# Nanobody substitutions against a DUF3310 protein

The target is the DUF3310 domain-containing protein from *Jeotgalibaca porci*.

Target sequence: MALVENDMINQPLHYVGEQGLEVEVVLQNFIPRYEDPYVGHRIASAIEYLLRSPLKNGQQDIEKARKNLDQALVYMEAIE

Starting nanobody, numbered sequentially along the chain: DVQLVESGGGLVQPGGSLRLSCAYSGSIYSIEDIDWYRQAPGKERELVAGISLIGPGYADSTNYADSVKGRFTISRDSAKNTVYLQMNSLKPEDTAVYYCNADVFSGFRLSDYWGQGTQVTVSS

Here is the predicted structure of the unmutated complex.
Amino acid sequence: MALVENDMINQPLHYVGEQGLEVEVVLQNFIPRYEDPYVGHRIASAIEYLLRSPLKNGQQDIEKARKNLDQALVYMEAIE
Amino acid sequence: DVQLVESGGGLVQPGGSLRLSCAYSGSIYSIEDIDWYRQAPGKERELVAGISLIGPGYADSTNYADSVKGRFTISRDSAKNTVYLQMNSLKPEDTAVYYCNADVFSGFRLSDYWGQGTQVTVSS
């Protein structure tokens, strides 16, 4: 992965932190611990909305993350 | 790979109404939200309204900027893959290019896609 500039507002390209850590690589390492792929998907999406919030939509991105977490809980309850 | 096409803009007198459409295509089941933004000349793009496309209760997941609350209504027709913005009681301050934006989550990456915009002009 290559960084274009030190101001990283490149959507939909890459979400890269200031130390070069890529969010998608982190998620690929941890999300597979969720046995249900739909639950994993909801959790991963929620995490990315939370990380995006300071750069884009603020509170709205927090609410988008919350919606994803709510759906994850619905599915987790259903598969118990 | 999501494509968005806005339509329905035009010239309208103050107090008038317009309905904007945002037709979405491509990998549409990866879309999580559709949002409307607007940008007036010399100003930053601002969020106007949004609707969630995930899970039940889509009506509970709509949101509006304070400046349009009560005048604008966002809605969805999933059979037509289209999100609408009904704009009533239009004011000169609503003059802007209106863009729709889709948040897409796929492959552990959250991306967004923009349409090319549609002009709304409110003047007497």

All structures and binding effects described here are computed predictions, not measurements.

## Candidate 1

Binder I54 in CDR2 rests against target R42, K67, N68 and Q71, while F105 in CDR3 covers target H41, A44, S45 and E48. What do I54->E and F105->L do?

They are predicted to diminish binding, so the starting design remains the parent, the best design so far. The model cannot place this candidate reliably, so contacts offer no explanation.

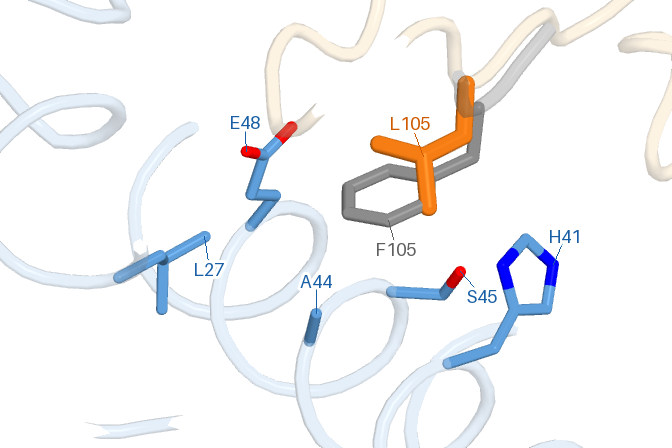
F105->L near target H41, A44 and E48, with the old side chain gray, the new one orange and target residues blue. Dashes in these pictures mark polar contacts in a single prediction; the text follows the consensus of the predictions, so the two can differ.

## Candidate 2

In CDR3, D103 forms salt bridges with target R52, K56 and K64, and F108 lies against target E24, L27, Q28, I31 and A44. How do D103->I and F108->Y fare?

Computed binding goes down. The pose is uncertain, but removing an acid from among basic residues is a plausible cost.

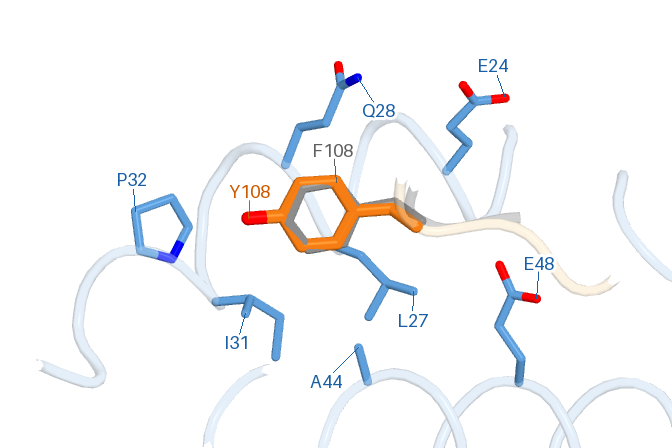
F108->Y beside target E24, L27, Q28 and I31.

## Candidate 3

Binder S111 in CDR3 has no steady target contact, while its neighbor D112 pairs with target K56. What follows from S111->G and D112->F?

The pair is predicted to be deleterious. No dependable pose emerges; the missing charge or a more flexible loop could be responsible.

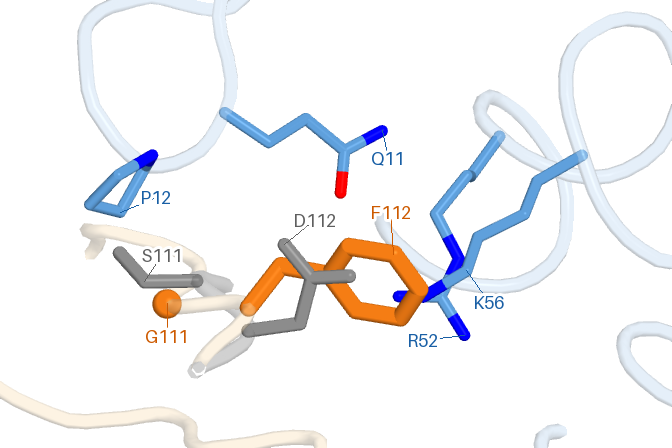
D112->F and S111->G, laid onto the parent's pose, near target R52 and K56.

## Candidate 4

D33 in CDR1 hydrogen-bonds to target Y49 and touches K64, and binder F108 covers the patch around target L27 and I31. What happens with D33->E and F108->S?

This candidate is inferior by the score. Its contacts are unresolved, though a small, polar serine would probably leave that patch uncovered.

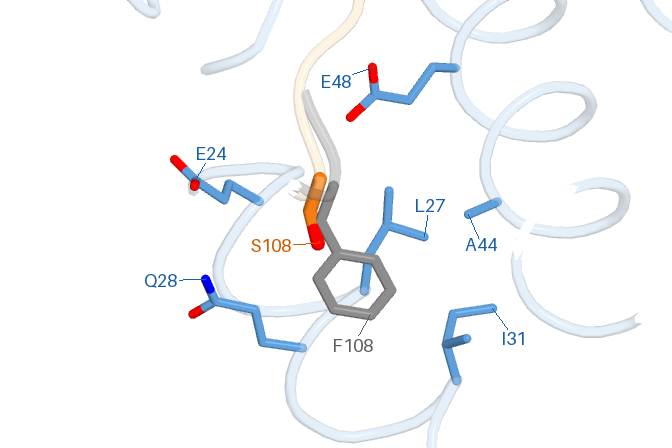
F108->S facing target L27, I31 and A44.

## Candidate 5

G55 in CDR2 grazes target Q71. L110 in CDR3 nestles against target E48, Y49 and R52, with backbone hydrogen bonds to Y15 and E48. How do G55->T and L110->Q compare?

They are predicted to diminish binding. Placement is unreliable, but polar glutamine may suit the target's Y49 ring less well than leucine does.

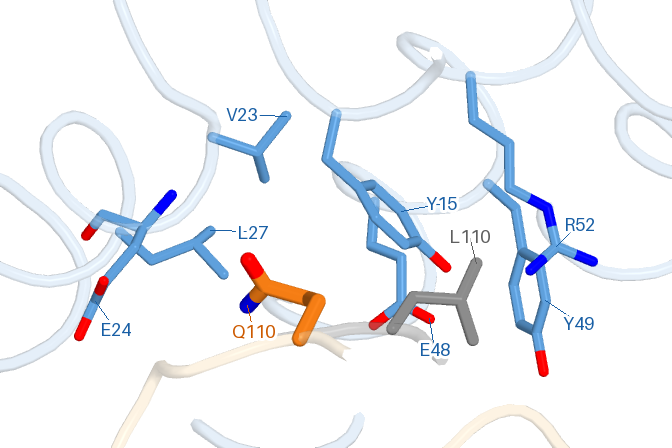
L110->Q among target Y15, E48, Y49 and R52.

## Candidate 6

Binder G55 skims target Q71. Binder D103 touches target Y49 and pairs with R52, K56 and K64, though it also sits near the target's like-charged D61. What do G55->D and D103->F bring?

Computed binding falls. The pose shifts, with D55 meeting target Y38 and F103 lying against target Y15, E48 and Y49. Binder D33 gains a salt bridge to K64, but E32 and D35 lose hydrogen bonds to target Y49 and Q60, respectively. The new contacts probably cannot replace the charge pairing of D103.

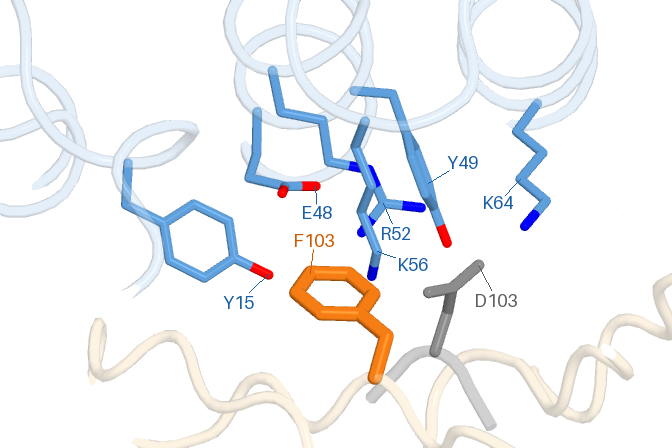
D103->F with target Y49, R52, K56 and K64.

## Candidate 7

I28 in CDR1 makes no lasting target contact, and binder F108 touches target E24, L27, Q28, I31 and A44. What is the effect of I28->T and F108->Y?

The pair is predicted to be neutral, and the parent stays. Y108 touches the same residues, suggesting that the site accepts another aromatic ring and that D103->I was the likelier problem in candidate 2.

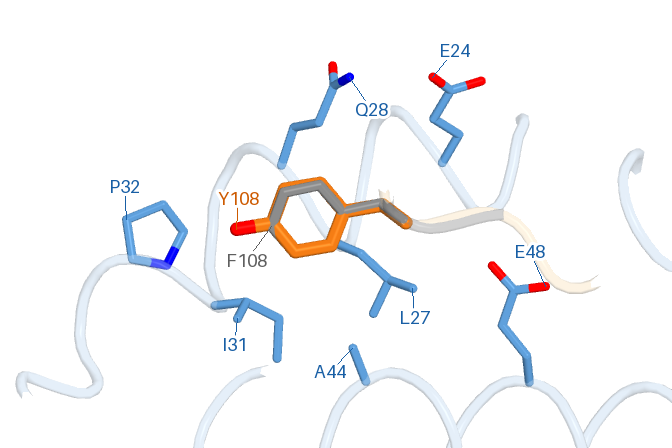
F108->Y alongside target L27, Q28, I31 and A44.

## Candidate 8

Binder G55 only brushes target Q71, whereas F105 sits on the target helix bearing H41, A44, S45 and E48. How do G55->Y and F105->S perform?

By the score, the candidate is inferior. Without a trustworthy pose, lost ring contact at 105 cannot be distinguished from crowding at 55.

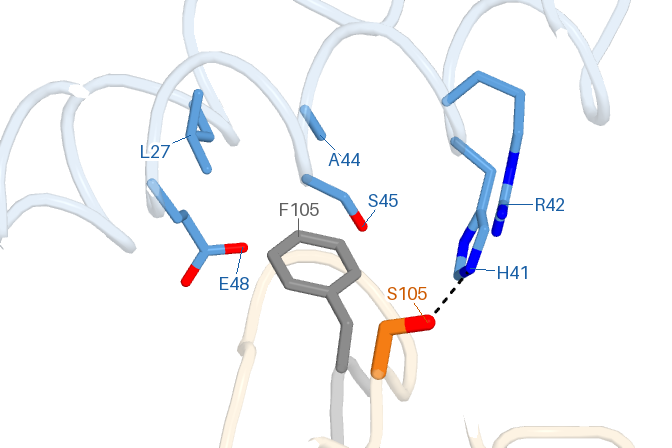
F105->S near target H41, A44, S45 and E48.

## Candidate 9

E32 in CDR1 hydrogen-bonds to target H41, S45, Y49 and N68 and forms a salt bridge with R42. Binder F108 covers target L27 and I31. What comes of E32->V and F108->R?

Computed binding drops sharply. The pose is undetermined, but valine cannot sustain that polar network, and arginine would bring charge to a partly nonpolar patch. Either could contribute.

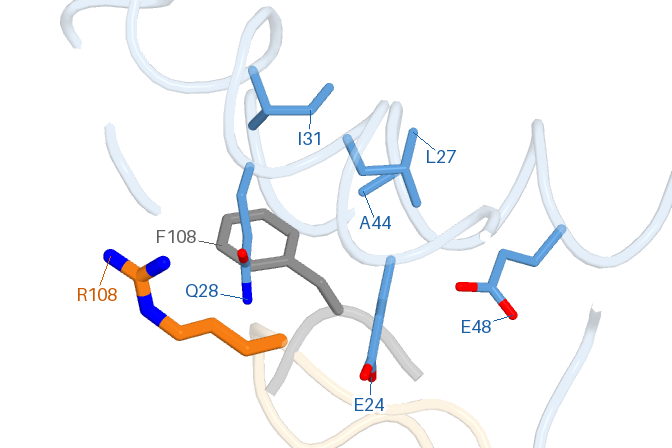
F108->R, laid onto the parent's pose, near target E24, L27 and I31.

## Candidate 10

D35 in CDR1 hydrogen-bonds to target Q60 and pairs with K64, while binder F105 lies against target A44 and E48, among others. What about D35->N with F105->E?

The combination is predicted to be strongly deleterious. No reliable geometry is available, but it neutralizes the partner of a lysine and may set an acid against target E48.

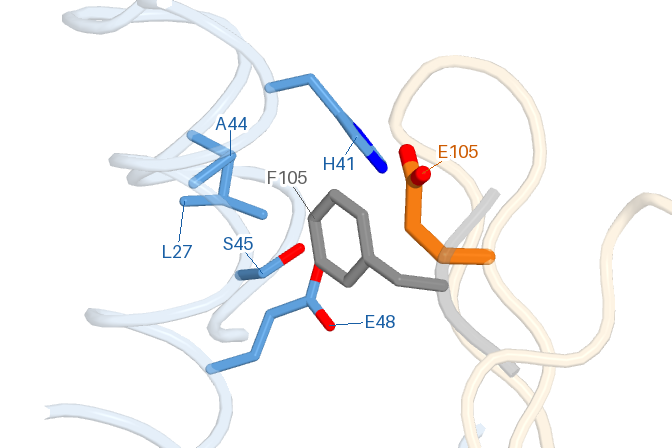
F105->E beside target H41, A44 and E48.

## Candidate 11

Binder D33 hydrogen-bonds to target Y49 and touches K64, and binder F108 spans target E24, L27, Q28, I31 and A44. How do D33->S and F108->W fare?

They are predicted to boost binding, and this candidate becomes the parent. S33 hydrogen-bonds to target K64, while binder D103 gains a hydrogen bond to Y49. W108 keeps the old ring's partners except A44. The larger ring may cover the helix better, or serine may ease crowding among the binder's acids; their effects are not separated.

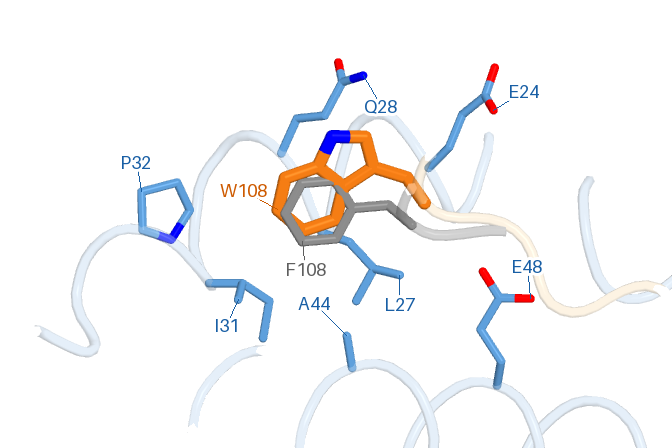
F108->W against target E24, L27, Q28 and I31.

## Candidate 12

Binder I54 contacts target R42, K67, N68 and Q71, and the side chain of binder L110 meets target E48, Y49 and R52. What do I54->W and L110->M do?

Computed binding goes up, and both substitutions pass into the parent. W54 retains those neighbors and adds a backbone hydrogen bond to target Y38, while binder Y58 reaches target Y75. M110 keeps the backbone bonds to target Y15 and E48 and trades R52 for S45. A broad ring and a flexible nonpolar chain may fit these surfaces more closely.

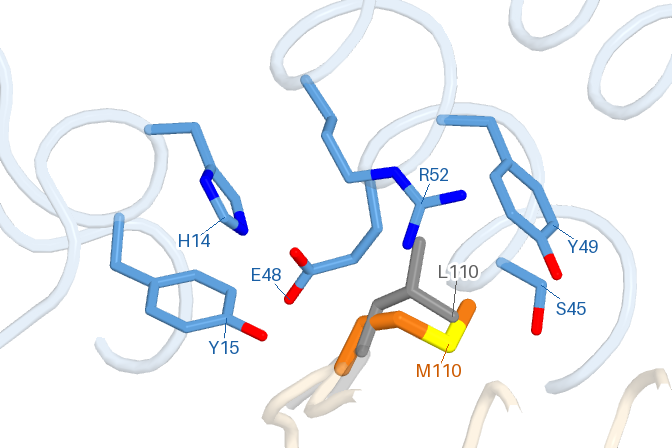
L110->M among target Y15, S45, E48, Y49 and R52.

## Candidate 13

Binder D35 forms a salt bridge with target K64, and S52 in CDR2 now has no steady target contact. What follows from D35->E and S52->T?

The pair is predicted to be beneficial and is carried forward. E35 keeps the bridge, and T52 likewise stays clear of the target. Glutamate's reach may improve the geometry, or threonine may steady the loop, but the contacts do not explain the gain.

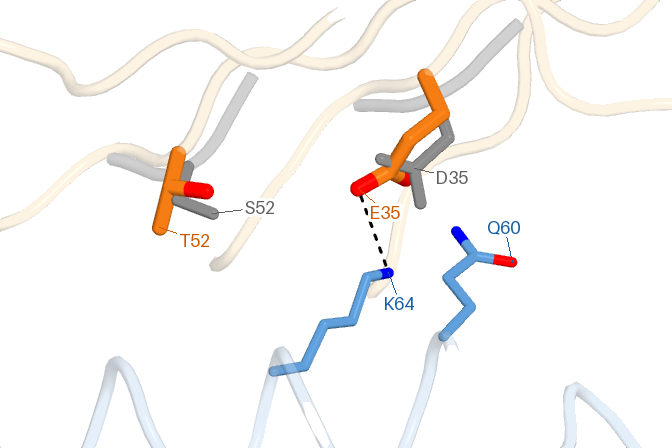
D35->E and S52->T with target Q60 and K64.

## Candidate 14

Binder W54 engages target Y38, R42, K67, N68 and Q71, while M110 rests on target S45, E48 and Y49. How do W54->I and M110->L behave in this parent?

The candidate is far inferior by the score and is set aside. I54 touches only Q71, whereas L110 still contacts target E48, Y49 and R52. This points toward position 54, although both residues change together.

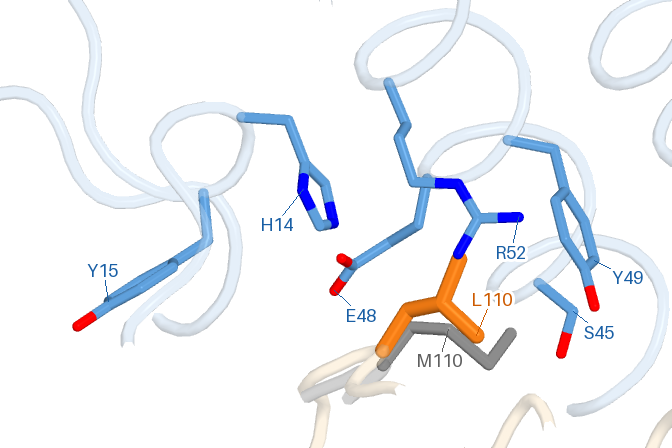
M110->L near target S45, E48, Y49 and R52.

## Candidate 15

G107 in CDR3 lightly brushes target E24, and binder D112 pairs with target K56. What is the result of G107->A and D112->I?

They are predicted to diminish binding. A107 remains peripheral, and I112 leans on target R52 and K56 without a complementary charge. The binder gains contacts near the target's N-terminus, but S33 and N63 lose hydrogen bonds to target K64 and K67. The added contact apparently does not repay the polar losses.

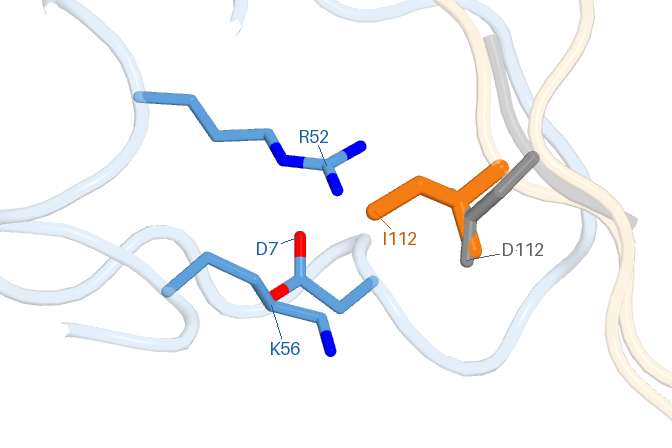
D112->I beside target D7, R52 and K56.

## Candidate 16

Binder E32 hydrogen-bonds to target H41 and S45 and pairs with R42. R109 in CDR3 now only skirts target E24 and E48. How do E32->D and R109->M compare?

Computed binding goes down. D32 holds H41 and R42 but loses S45, while M109 settles against target Y15, E24 and E48. The hydrogen bonds from binder S33 and N63 also disappear. Aspartate may be too short for this site despite carrying the same charge.

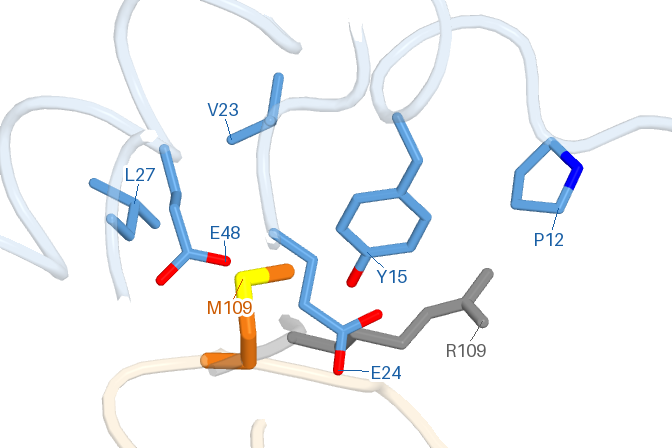
R109->M with target Y15, E24 and E48.

## Candidate 17

Binder E35 pairs with target K64, and binder G107 just reaches target E24. What happens with E35->P and G107->R?

They are predicted to be strongly deleterious. P35 hardly reaches K64, binder S33 loses its bond to that lysine, and R107 forms no salt bridge with E24. Losing the hold on K64 is a likely cause, and proline may also distort the backbone.

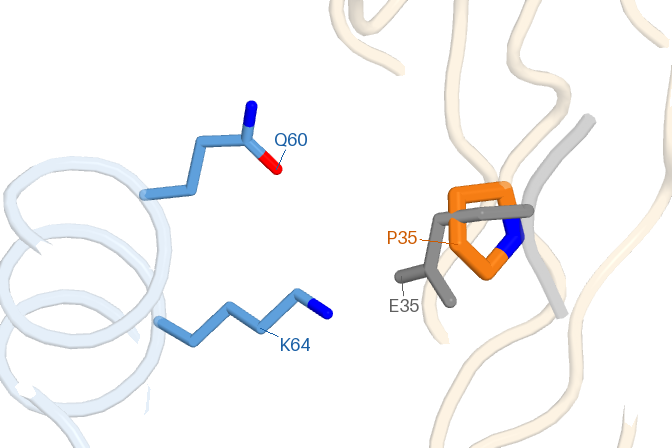
E35->P near target Q60 and K64.

## Candidate 18

Binder E35 has its salt bridge to target K64, and W54 contacts target Y38, R42, K67, N68 and Q71. What do E35->Q and W54->M bring?

Computed binding falls steeply, and the parent stays. Q35 makes a hydrogen bond to K64 in place of the bridge, M54 keeps tryptophan's partners, and hydrogen bonds elsewhere rearrange or vanish. Charge at 35, ring area at 54, or both may matter more than simply touching the same residues.

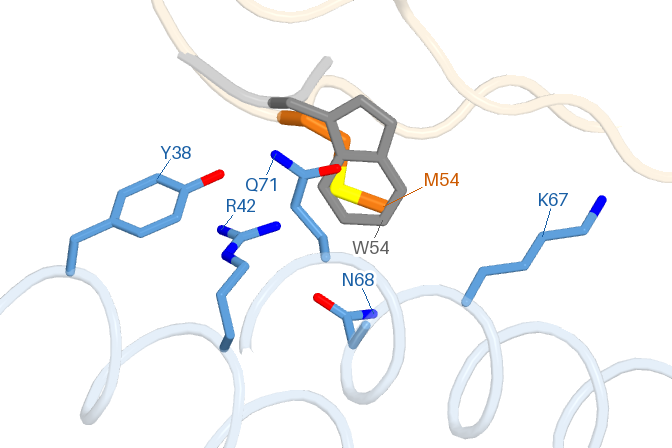
W54->M among target Y38, R42, K67, N68 and Q71.

## The resulting design

Candidate 13 is the best overall, with predicted binding far above the start and a confidently modelled interface. It carries D33->S, D35->E, S52->T, I54->W, F108->W and L110->M.

Final sequence: DVQLVESGGGLVQPGGSLRLSCAYSGSIYSIESIEWYRQAPGKERELVAGITLWGPGYADSTNYADSVKGRFTISRDSAKNTVYLQMNSLKPEDTAVYYCNADVFSGWRMSDYWGQGTQVTVSS

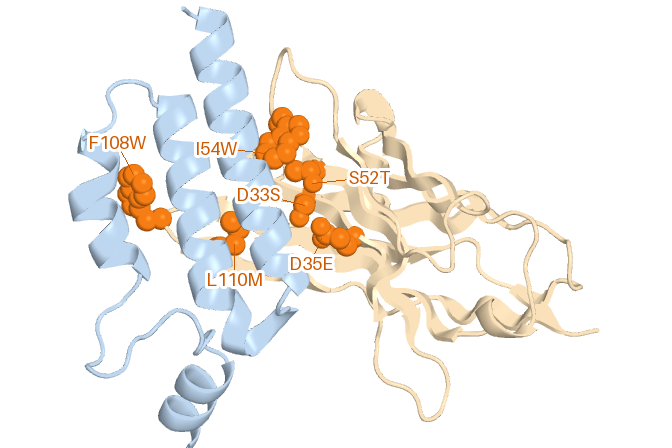
The final complex, with the target pale blue, the binder pale orange and side chains that differ from the start as orange spheres.

## What this target wants from a binder

The predictions favor acids facing the target's basic residues: binder E32 at target R42, with hydrogen bonds to H41 and S45; E35 at target K64; D103 at target R52 and K64; and D112 at target K56. A small, polar serine at binder position 33 also engages K64.

They also favor broad side chains against the target's helices: binder W54 over target R42, K67, N68 and Q71; F105 over target L27, H41, A44 and E48; and an aromatic at 108, tryptophan in the best design, over target L27 and I31. Flexible, nonpolar M110 lies beside target E48 and Y49.

Candidates that neutralize the acids at 32, 35, 103 or 112, shorten E32, or replace these rings with nonaromatic residues all fare worse in the predictions, even when they gain contacts elsewhere. Because the substitutions come in pairs, each single-position preference remains an inference.